Interviewer: Which surface does this 89-residue minibinder cover on its target, a bacterial DUF4440 domain-containing protein?

Target: MTKMPWRHSIPNTRRRSKTTISPSWIVSWPILADDFALVTGLGKTYTKTDLLNEARSKRTVYEHQEDSAQKVRVWGDTAVVTALLWAKGTEEGKPFDYKLWFSDTYVRTPAGWRYVFGQASTRLPKAP

Starting binder: MSEEEEISQDVLEFIAVILLEAIWAYQYRPPEGHPQTIVFELGPDGPLEVELNEDTIMEILEALYDRVHDPQIREYILELIREFEERRR

Backbone model:
Amino acid sequence: MTKMPWRHSIPNTRRRSKTTISPSWIVSWPILADDFALVTGLGKTYTKTDLLNEARSKRTVYEHQEDSAQKVRVWGDTAVVTALLWAKGTEEGKPFDYKLWFSDTYVRTPAGWRYVFGQASTRLPKAP
Amino acid sequence: MSEEEEISQDVLEFIAVILLEAIWAYQYRPPEGHPQTIVFELGPDGPLEVELNEDTIMEILEALYDRVHDPQIREYILELIREFEERRR
Repeated sequence: MTKMPWRHSIPNTRRRSKTTISPSWIVSWPILADDFALVTGLGKTYTKTDLLNEARSKRTVYEHQEDSAQKVRVWGDTAVVTALLWAKGTEEGKPFDYKLWFSDTYVRTPAGWRYVFGQASTRLPKAP
Repeated sequence: MSEEEEISQDVLEFIAVILLEAIWAYQYRPPEGHPQTIVFELGPDGPLEVELNEDTIMEILEALYDRVHDPQIREYILELIREFEERRR
């Protein structure tokens, strides 16, 4: 069964986005707001351009990239998704294995929903 | 019988995108995978809990296709339906 080799490329790109910056459920759609911002647990801010550049860099190879405990809250034209990220892999040969909580904020506009803001926690301590 | 409370197309499409990304990710979960339940808190009617597993995913995809109007989202739903039909062979 070889009719899906191109799918491995697509999932790898989406997984890199999810893991590097707290990518969310909208990896397949170009719905990032032009003024999008993601703030990491250490206070670094990524723009839309930074997010796209990181996805293209190929510096990171993922073994696992999983969102869990997703909760979606909607208030009128605002939605917030929270979830636990588990990311495991290597970055330029150096292994990583961490979890963090993130929140992603979306706003409904006349043209549709836009991913406008993300906030990630610091990496969680390893379980004892 | 309660006709009430219809989720607007805009909110339904947002829900659909969230579910479709989770369904896509289900294909690549670790062997011992964590439970995949997504909770939607959409208003006073209480949360909608959606569990993703081999028994529910196709039902969810078909239900979304019957209700979502956005053509790009509908095309993605069809892609996922085809992928999961191939898994079931």

Designer: It covers several strands and a neighbouring helix. Binder Val39 and Glu41 form backbone hydrogen bonds along the target's Gln70 to Val74 stretch, while the binder's first helix lies against hydrophobic side chains. All structures and outcomes here are computed, not measured.

Interviewer: Does p.Phe14Trp/p.Glu41Arg/p.Glu79Tyr make a better binder?

Designer: No, a far worse one is predicted, with no reliable placement on the target. Binder Phe14 originally nestles among target Val72, Ala79, Tyr106 and Trp113, and binder Glu41 pairs with target Lys71. Crowding and charge repulsion are both plausible causes.

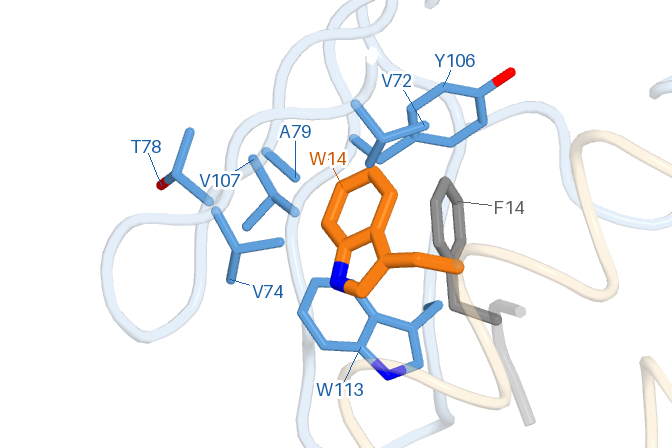
p.Phe14Trp near target Val72, Ala79 and Trp113, with the old side chain gray, the new orange and target residues blue. Throughout, dashed lines are the polar contacts of just the one model drawn; some don't hold up in repeat predictions, and the text doesn't count them.

Interviewer: Characterise the outcome of p.Gln36Ile/p.Ile38His/p.Leu42Glu.

Designer: Greatly impaired predicted binding, in a different pose. Binder His38 hydrogen-bonds to target Gln70, but Ile36 cannot keep glutamine's bond to target Glu66, and Glu42 loses leucine's hydrophobic contact with target Val74.

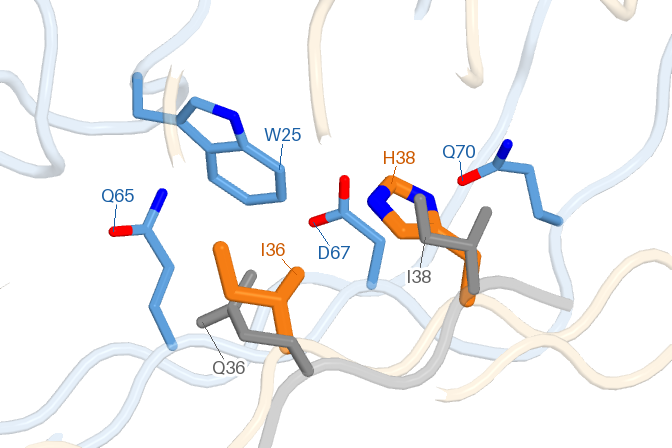
p.Ile38His and p.Gln36Ile near target Gln65, Asp67 and Gln70, with the old binder laid onto the new pose.

Interviewer: Is p.Ile18Trp/p.Tyr76Gln/p.Glu79Thr expected to bind less well?

Designer: Yes, weaker binding is expected. Binder position 18 goes from grazing target Val72 and Val81 to pressing against them, Trp29 and Tyr106. However, binder position 76 loses target Trp29, and 79 still has no lasting contact.

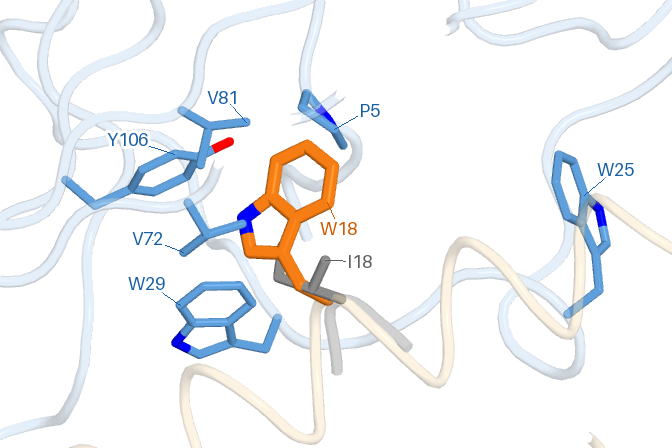
p.Ile18Trp among target Trp29, Val72, Val81 and Tyr106.

Interviewer: Does p.Glu21Ala/p.Ile73Thr/p.Tyr76Phe lose or gain predicted affinity?

Designer: It loses predicted affinity. Binder Ala21 brushes target Trp25, Thr73 gives up a light touch on target Trp29, and the ring at 76 moves from Trp29 to Trp25. Leaving Trp29 less covered may be costly.

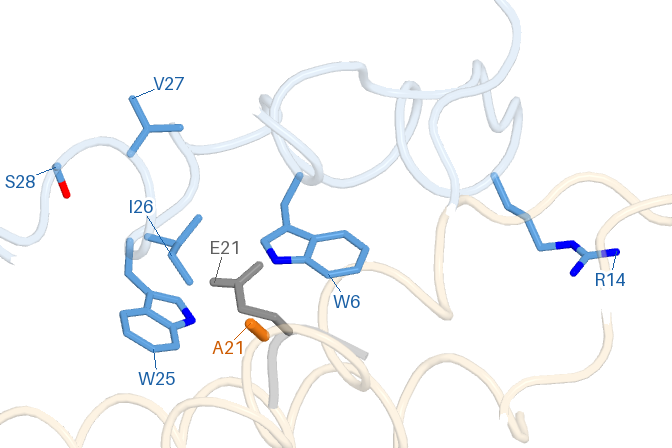
p.Glu21Ala near target Trp25 and Ser28.

Interviewer: Is p.Val11Thr/p.Glu79Trp/p.Arg89Lys an improvement?

Designer: No, it is predicted to bind worse. Binder Thr11 adds a hydrogen bond to target Arg108, Trp79 reaches target Pro5, and position 89 stays unengaged. The pose shifts, but these contacts do not explain the decline.

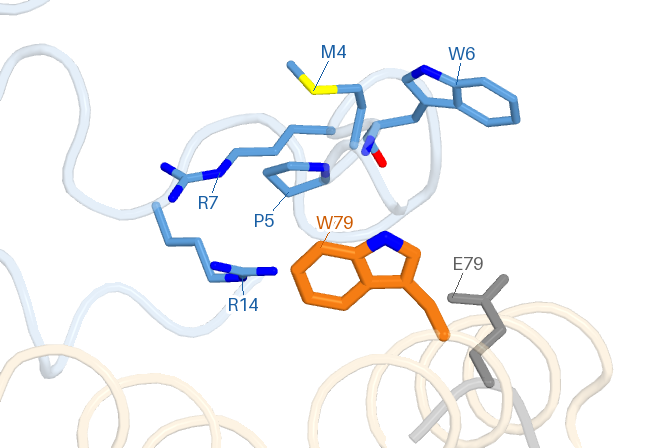
p.Glu79Trp near target Pro5 and Trp6.

Interviewer: Characterise p.Asp10Asn/p.Phe14Ser/p.Pro30Gln.

Designer: Severely impaired binding in the prediction. Neutral binder Asn10 loses the salt bridge to target Arg108, although binder Glu13 picks it up. Small, polar Ser14 retains only target Trp113, probably leaving the hydrophobic patch underfilled, and Gln30 loses proline's contact with target His64.

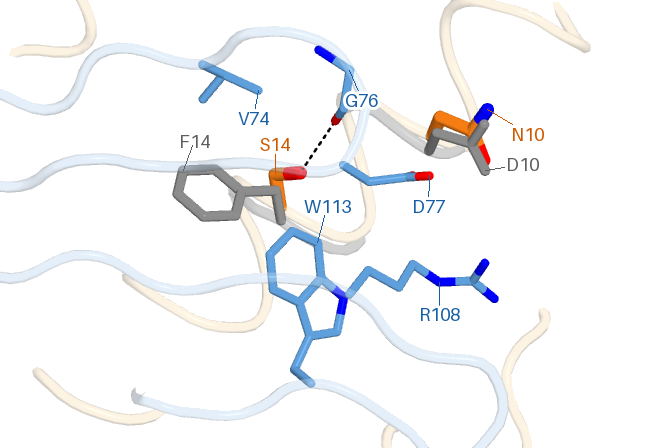
p.Phe14Ser and p.Asp10Asn near target Arg108 and Trp113, with the old binder laid onto the new pose.

Interviewer: Is weaker binding predicted for p.Phe14Ile/p.Glu21Phe/p.Trp24Glu?

Designer: Yes, much weaker binding is predicted. Binder Ile14 keeps target Tyr106 and Trp113 but loses Val72 and Ala79. Binder Phe21 finds no partner, and Glu24 gives up tryptophan's contacts with target Pro11 and Arg15. The blame cannot be apportioned.

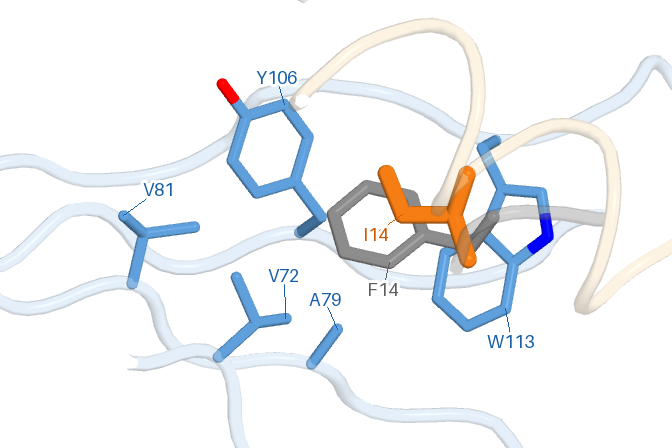
p.Phe14Ile near target Ala79, Tyr106 and Trp113.

Interviewer: Does p.Arg29Tyr lose or gain computed affinity?

Designer: Neither, in the prediction. Arginine in this binder loop has no stable partner, whereas tyrosine lies against target Tyr62, His64 and Gln65. The extra contact brings no clear benefit, so the starting design stays.

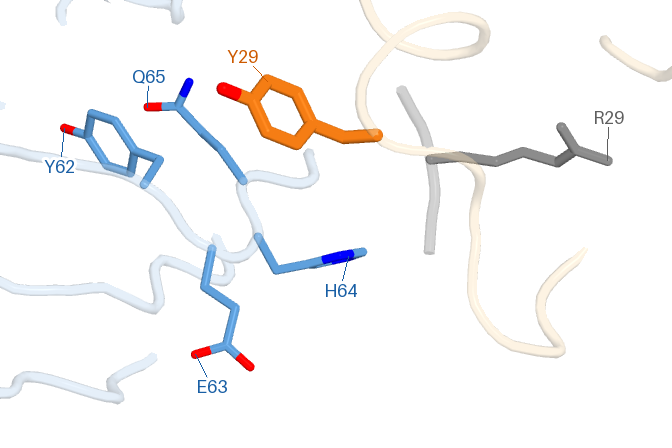
p.Arg29Tyr beside target Tyr62, His64 and Gln65.

Interviewer: Does p.Trp24Arg make a better binder?

Designer: No, predicted binding is about the same. Binder Arg24 only grazes target Arg14, suggesting that tryptophan's contacts with target Pro11 and Arg15 are dispensable here.

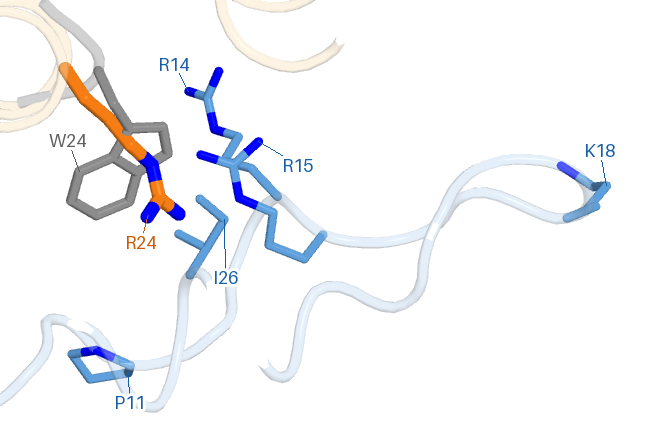
p.Trp24Arg near target Pro11, Arg14 and Arg15.

Interviewer: What is the outcome of p.Glu79Asp?

Designer: Essentially unchanged predicted binding. This replacement in the binder's third helix shortens the side chain but keeps its charge, and neither version holds on to the target.

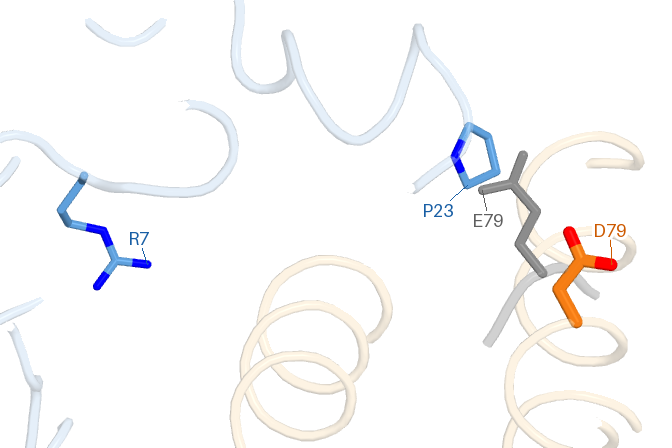
p.Glu79Asp with target Arg7 and Pro23.

Interviewer: Is p.Phe14Leu/p.Ala25Lys/p.Glu83Ile expected to bind less well?

Designer: No, better binding is expected, making this the best design so far. Binder Leu14 keeps target Ala79 and Trp113, trading Val72 and Tyr106 for Val74. Binder Lys25 forms a salt bridge with target Asp67, where alanine had no partner, while position 83 remains unengaged. As the pose shifts, binder Val17 reaches target Ile31 and Ile18 settles on target Val81, though the strand loses its hold on target Val74. No replacement can be credited alone.

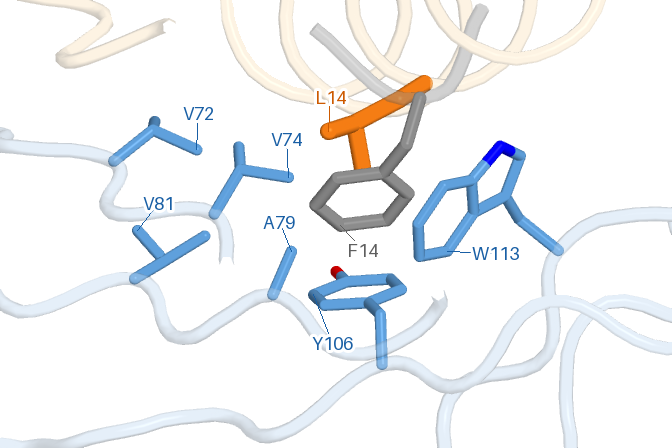
p.Phe14Leu near target Val74, Ala79 and Trp113.

Interviewer: From that design, does p.Arg82Trp lose or gain modelled affinity?

Designer: Neither is predicted, so it is left out. It removes a positive binder charge near target Arg16, but tryptophan finds no lasting contact, and binder Arg29 lies less closely against target Glu66.

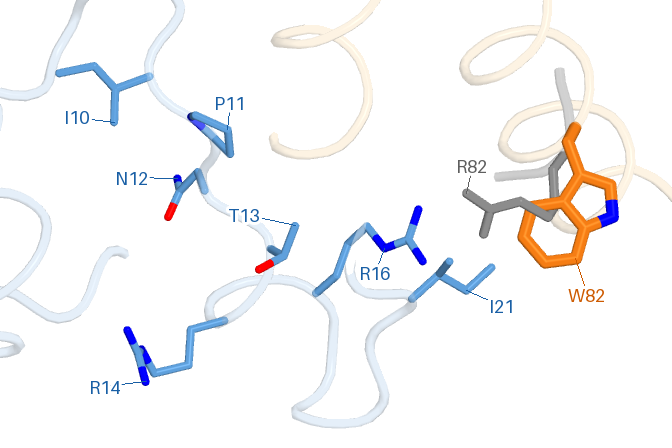
p.Arg82Trp near target Arg14 and Arg16.

Interviewer: Does p.Arg29Tyr make this design a better binder?

Designer: Yes, by prediction, and it is carried forward. The binder trades arginine's salt bridge with target Glu66 for a ring against target His64 and Gln65. The same replacement is neutral in the starting design, so its value seems to depend on how the earlier replacements position this loop.

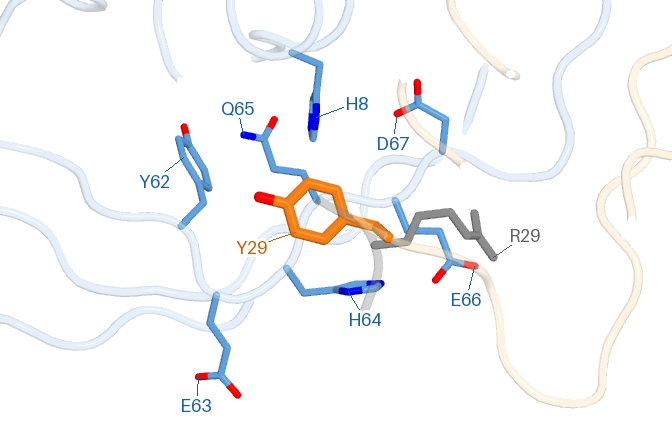
p.Arg29Tyr beside target His64, Gln65 and Glu66.

Interviewer: Characterise p.Leu20Met.

Designer: Predicted binding is about unchanged, and leucine stays. Binder Leu20 skims target Trp29, while flexible methionine rests on both Trp25 and Trp29, to no evident advantage.

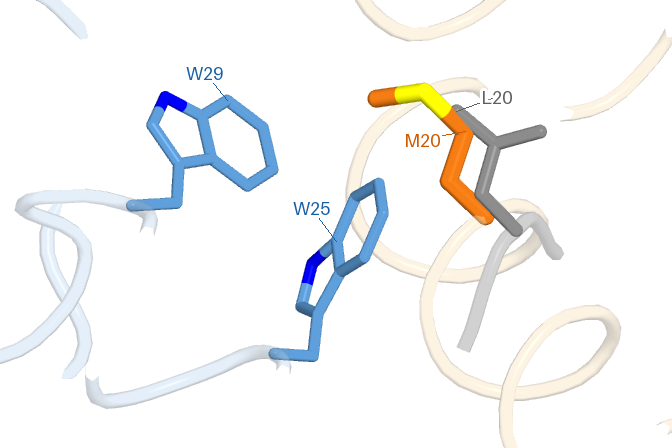
p.Leu20Met beside target Trp25 and Trp29.

Interviewer: Is weaker binding expected from p.Glu79Phe?

Designer: Yes, weaker binding is predicted. Binder Glu79 now lies against target Trp25, whereas phenylalanine only brushes target Ile10 and Arg14 in a shifted pose. Losing the Trp25 contact may contribute.

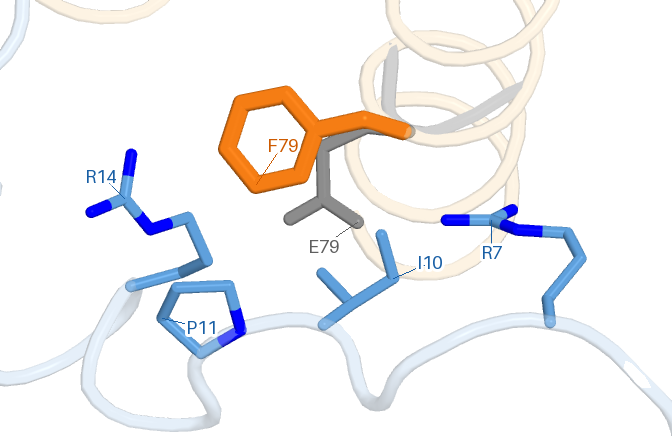
p.Glu79Phe near target Ile10 and Arg14, with the old binder laid onto the new pose.

Interviewer: Does p.Tyr76Lys lose or gain predicted affinity?

Designer: It gains predicted affinity and becomes the best design so far. Like tyrosine, binder Lys76 touches target Trp25 and Trp29 and hydrogen-bonds to Ser28, as suits a long carbon chain with a polar tip. The gain may come from the adjusted pose, which brings binder Leu20 and Glu21 onto target Trp25, and binder Trp24 onto target Ser28.

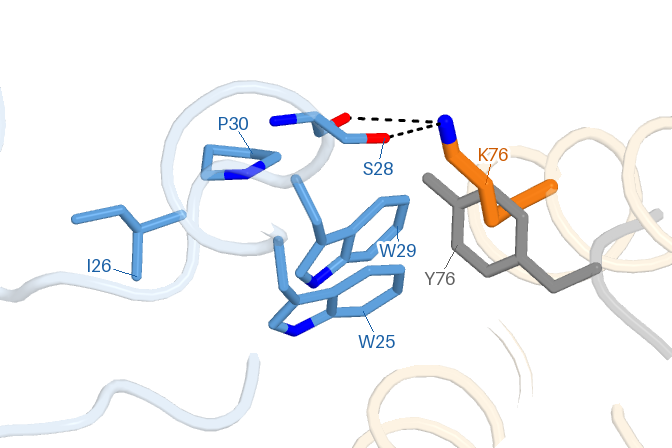
p.Tyr76Lys beside target Trp25, Ser28 and Trp29.

Interviewer: Does p.Pro30Asn make a better binder?

Designer: No, a worse one is predicted, so proline stays. Binder Asn30 touches target His64 more fully, but binder Glu21, Trp24 and Tyr29 lose target Trp25, Ser28 and Glu63 respectively, despite new contacts elsewhere. Proline's rigidity may help position the loop.

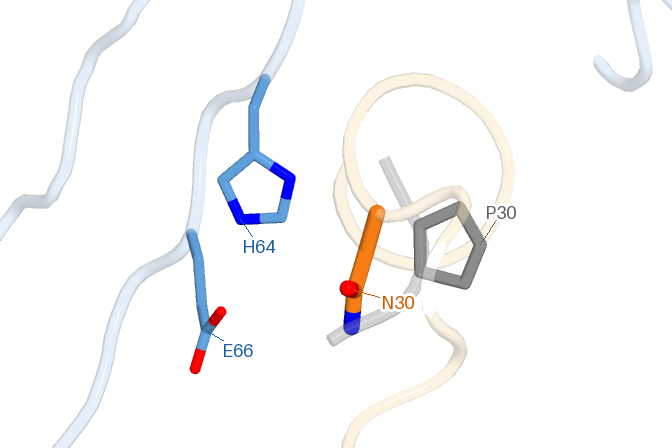
p.Pro30Asn near target His64 and Glu66, with the old binder laid onto the new pose.

Interviewer: Which design comes out best overall?

Designer: The one carrying p.Phe14Leu/p.Ala25Lys/p.Arg29Tyr/p.Tyr76Lys/p.Glu83Ile, with far better predicted binding than the start and a confidently modelled interface.

Final binder: MSEEEEISQDVLELIAVILLEAIWKYQYYPPEGHPQTIVFELGPDGPLEVELNEDTIMEILEALYDRVHDPQIREKILELIRIFEERRR

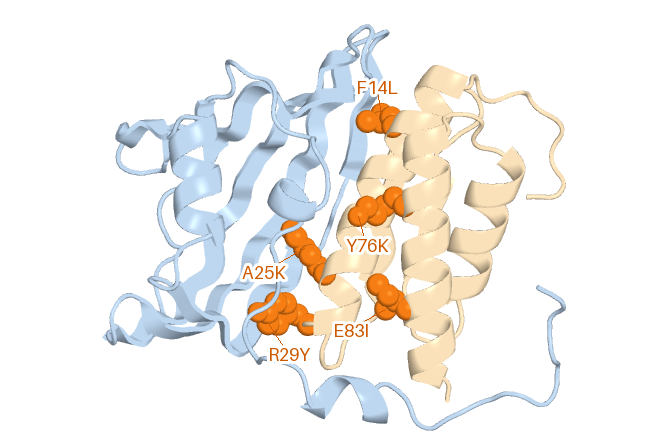
The final complex, with the target pale blue, the binder pale orange and side chains differing from the start as orange spheres.

Interviewer: What does this target want from a binder?

Designer: The predictions favor a binder strand at 39 to 41 paired with target Gln70 and Val72, beside a hydrophobic helix face. On that face, binder Leu14 covers target Val74, Ala79 and Trp113, Val17 covers Trp29 and Ile31, and Ile18 covers Val81 and Tyr106. Opposite charges surround it, with binder Asp10, Lys25 and Glu41 meeting target Arg108, Asp67 and Lys71 respectively.

The clearest individual preferences, given the other replacements, are binder Tyr29 against target His64, proline at 30, and Lys76 across target Trp25 and Trp29. The predictions disfavor phenylalanine at binder position 79. Variants that put tryptophan, serine or isoleucine at 14, remove the acid at 10 or 41, or rework 36, 38 and 42 fare far worse, though always with several replacements together. Extra contact alone is no guarantee of better predicted binding.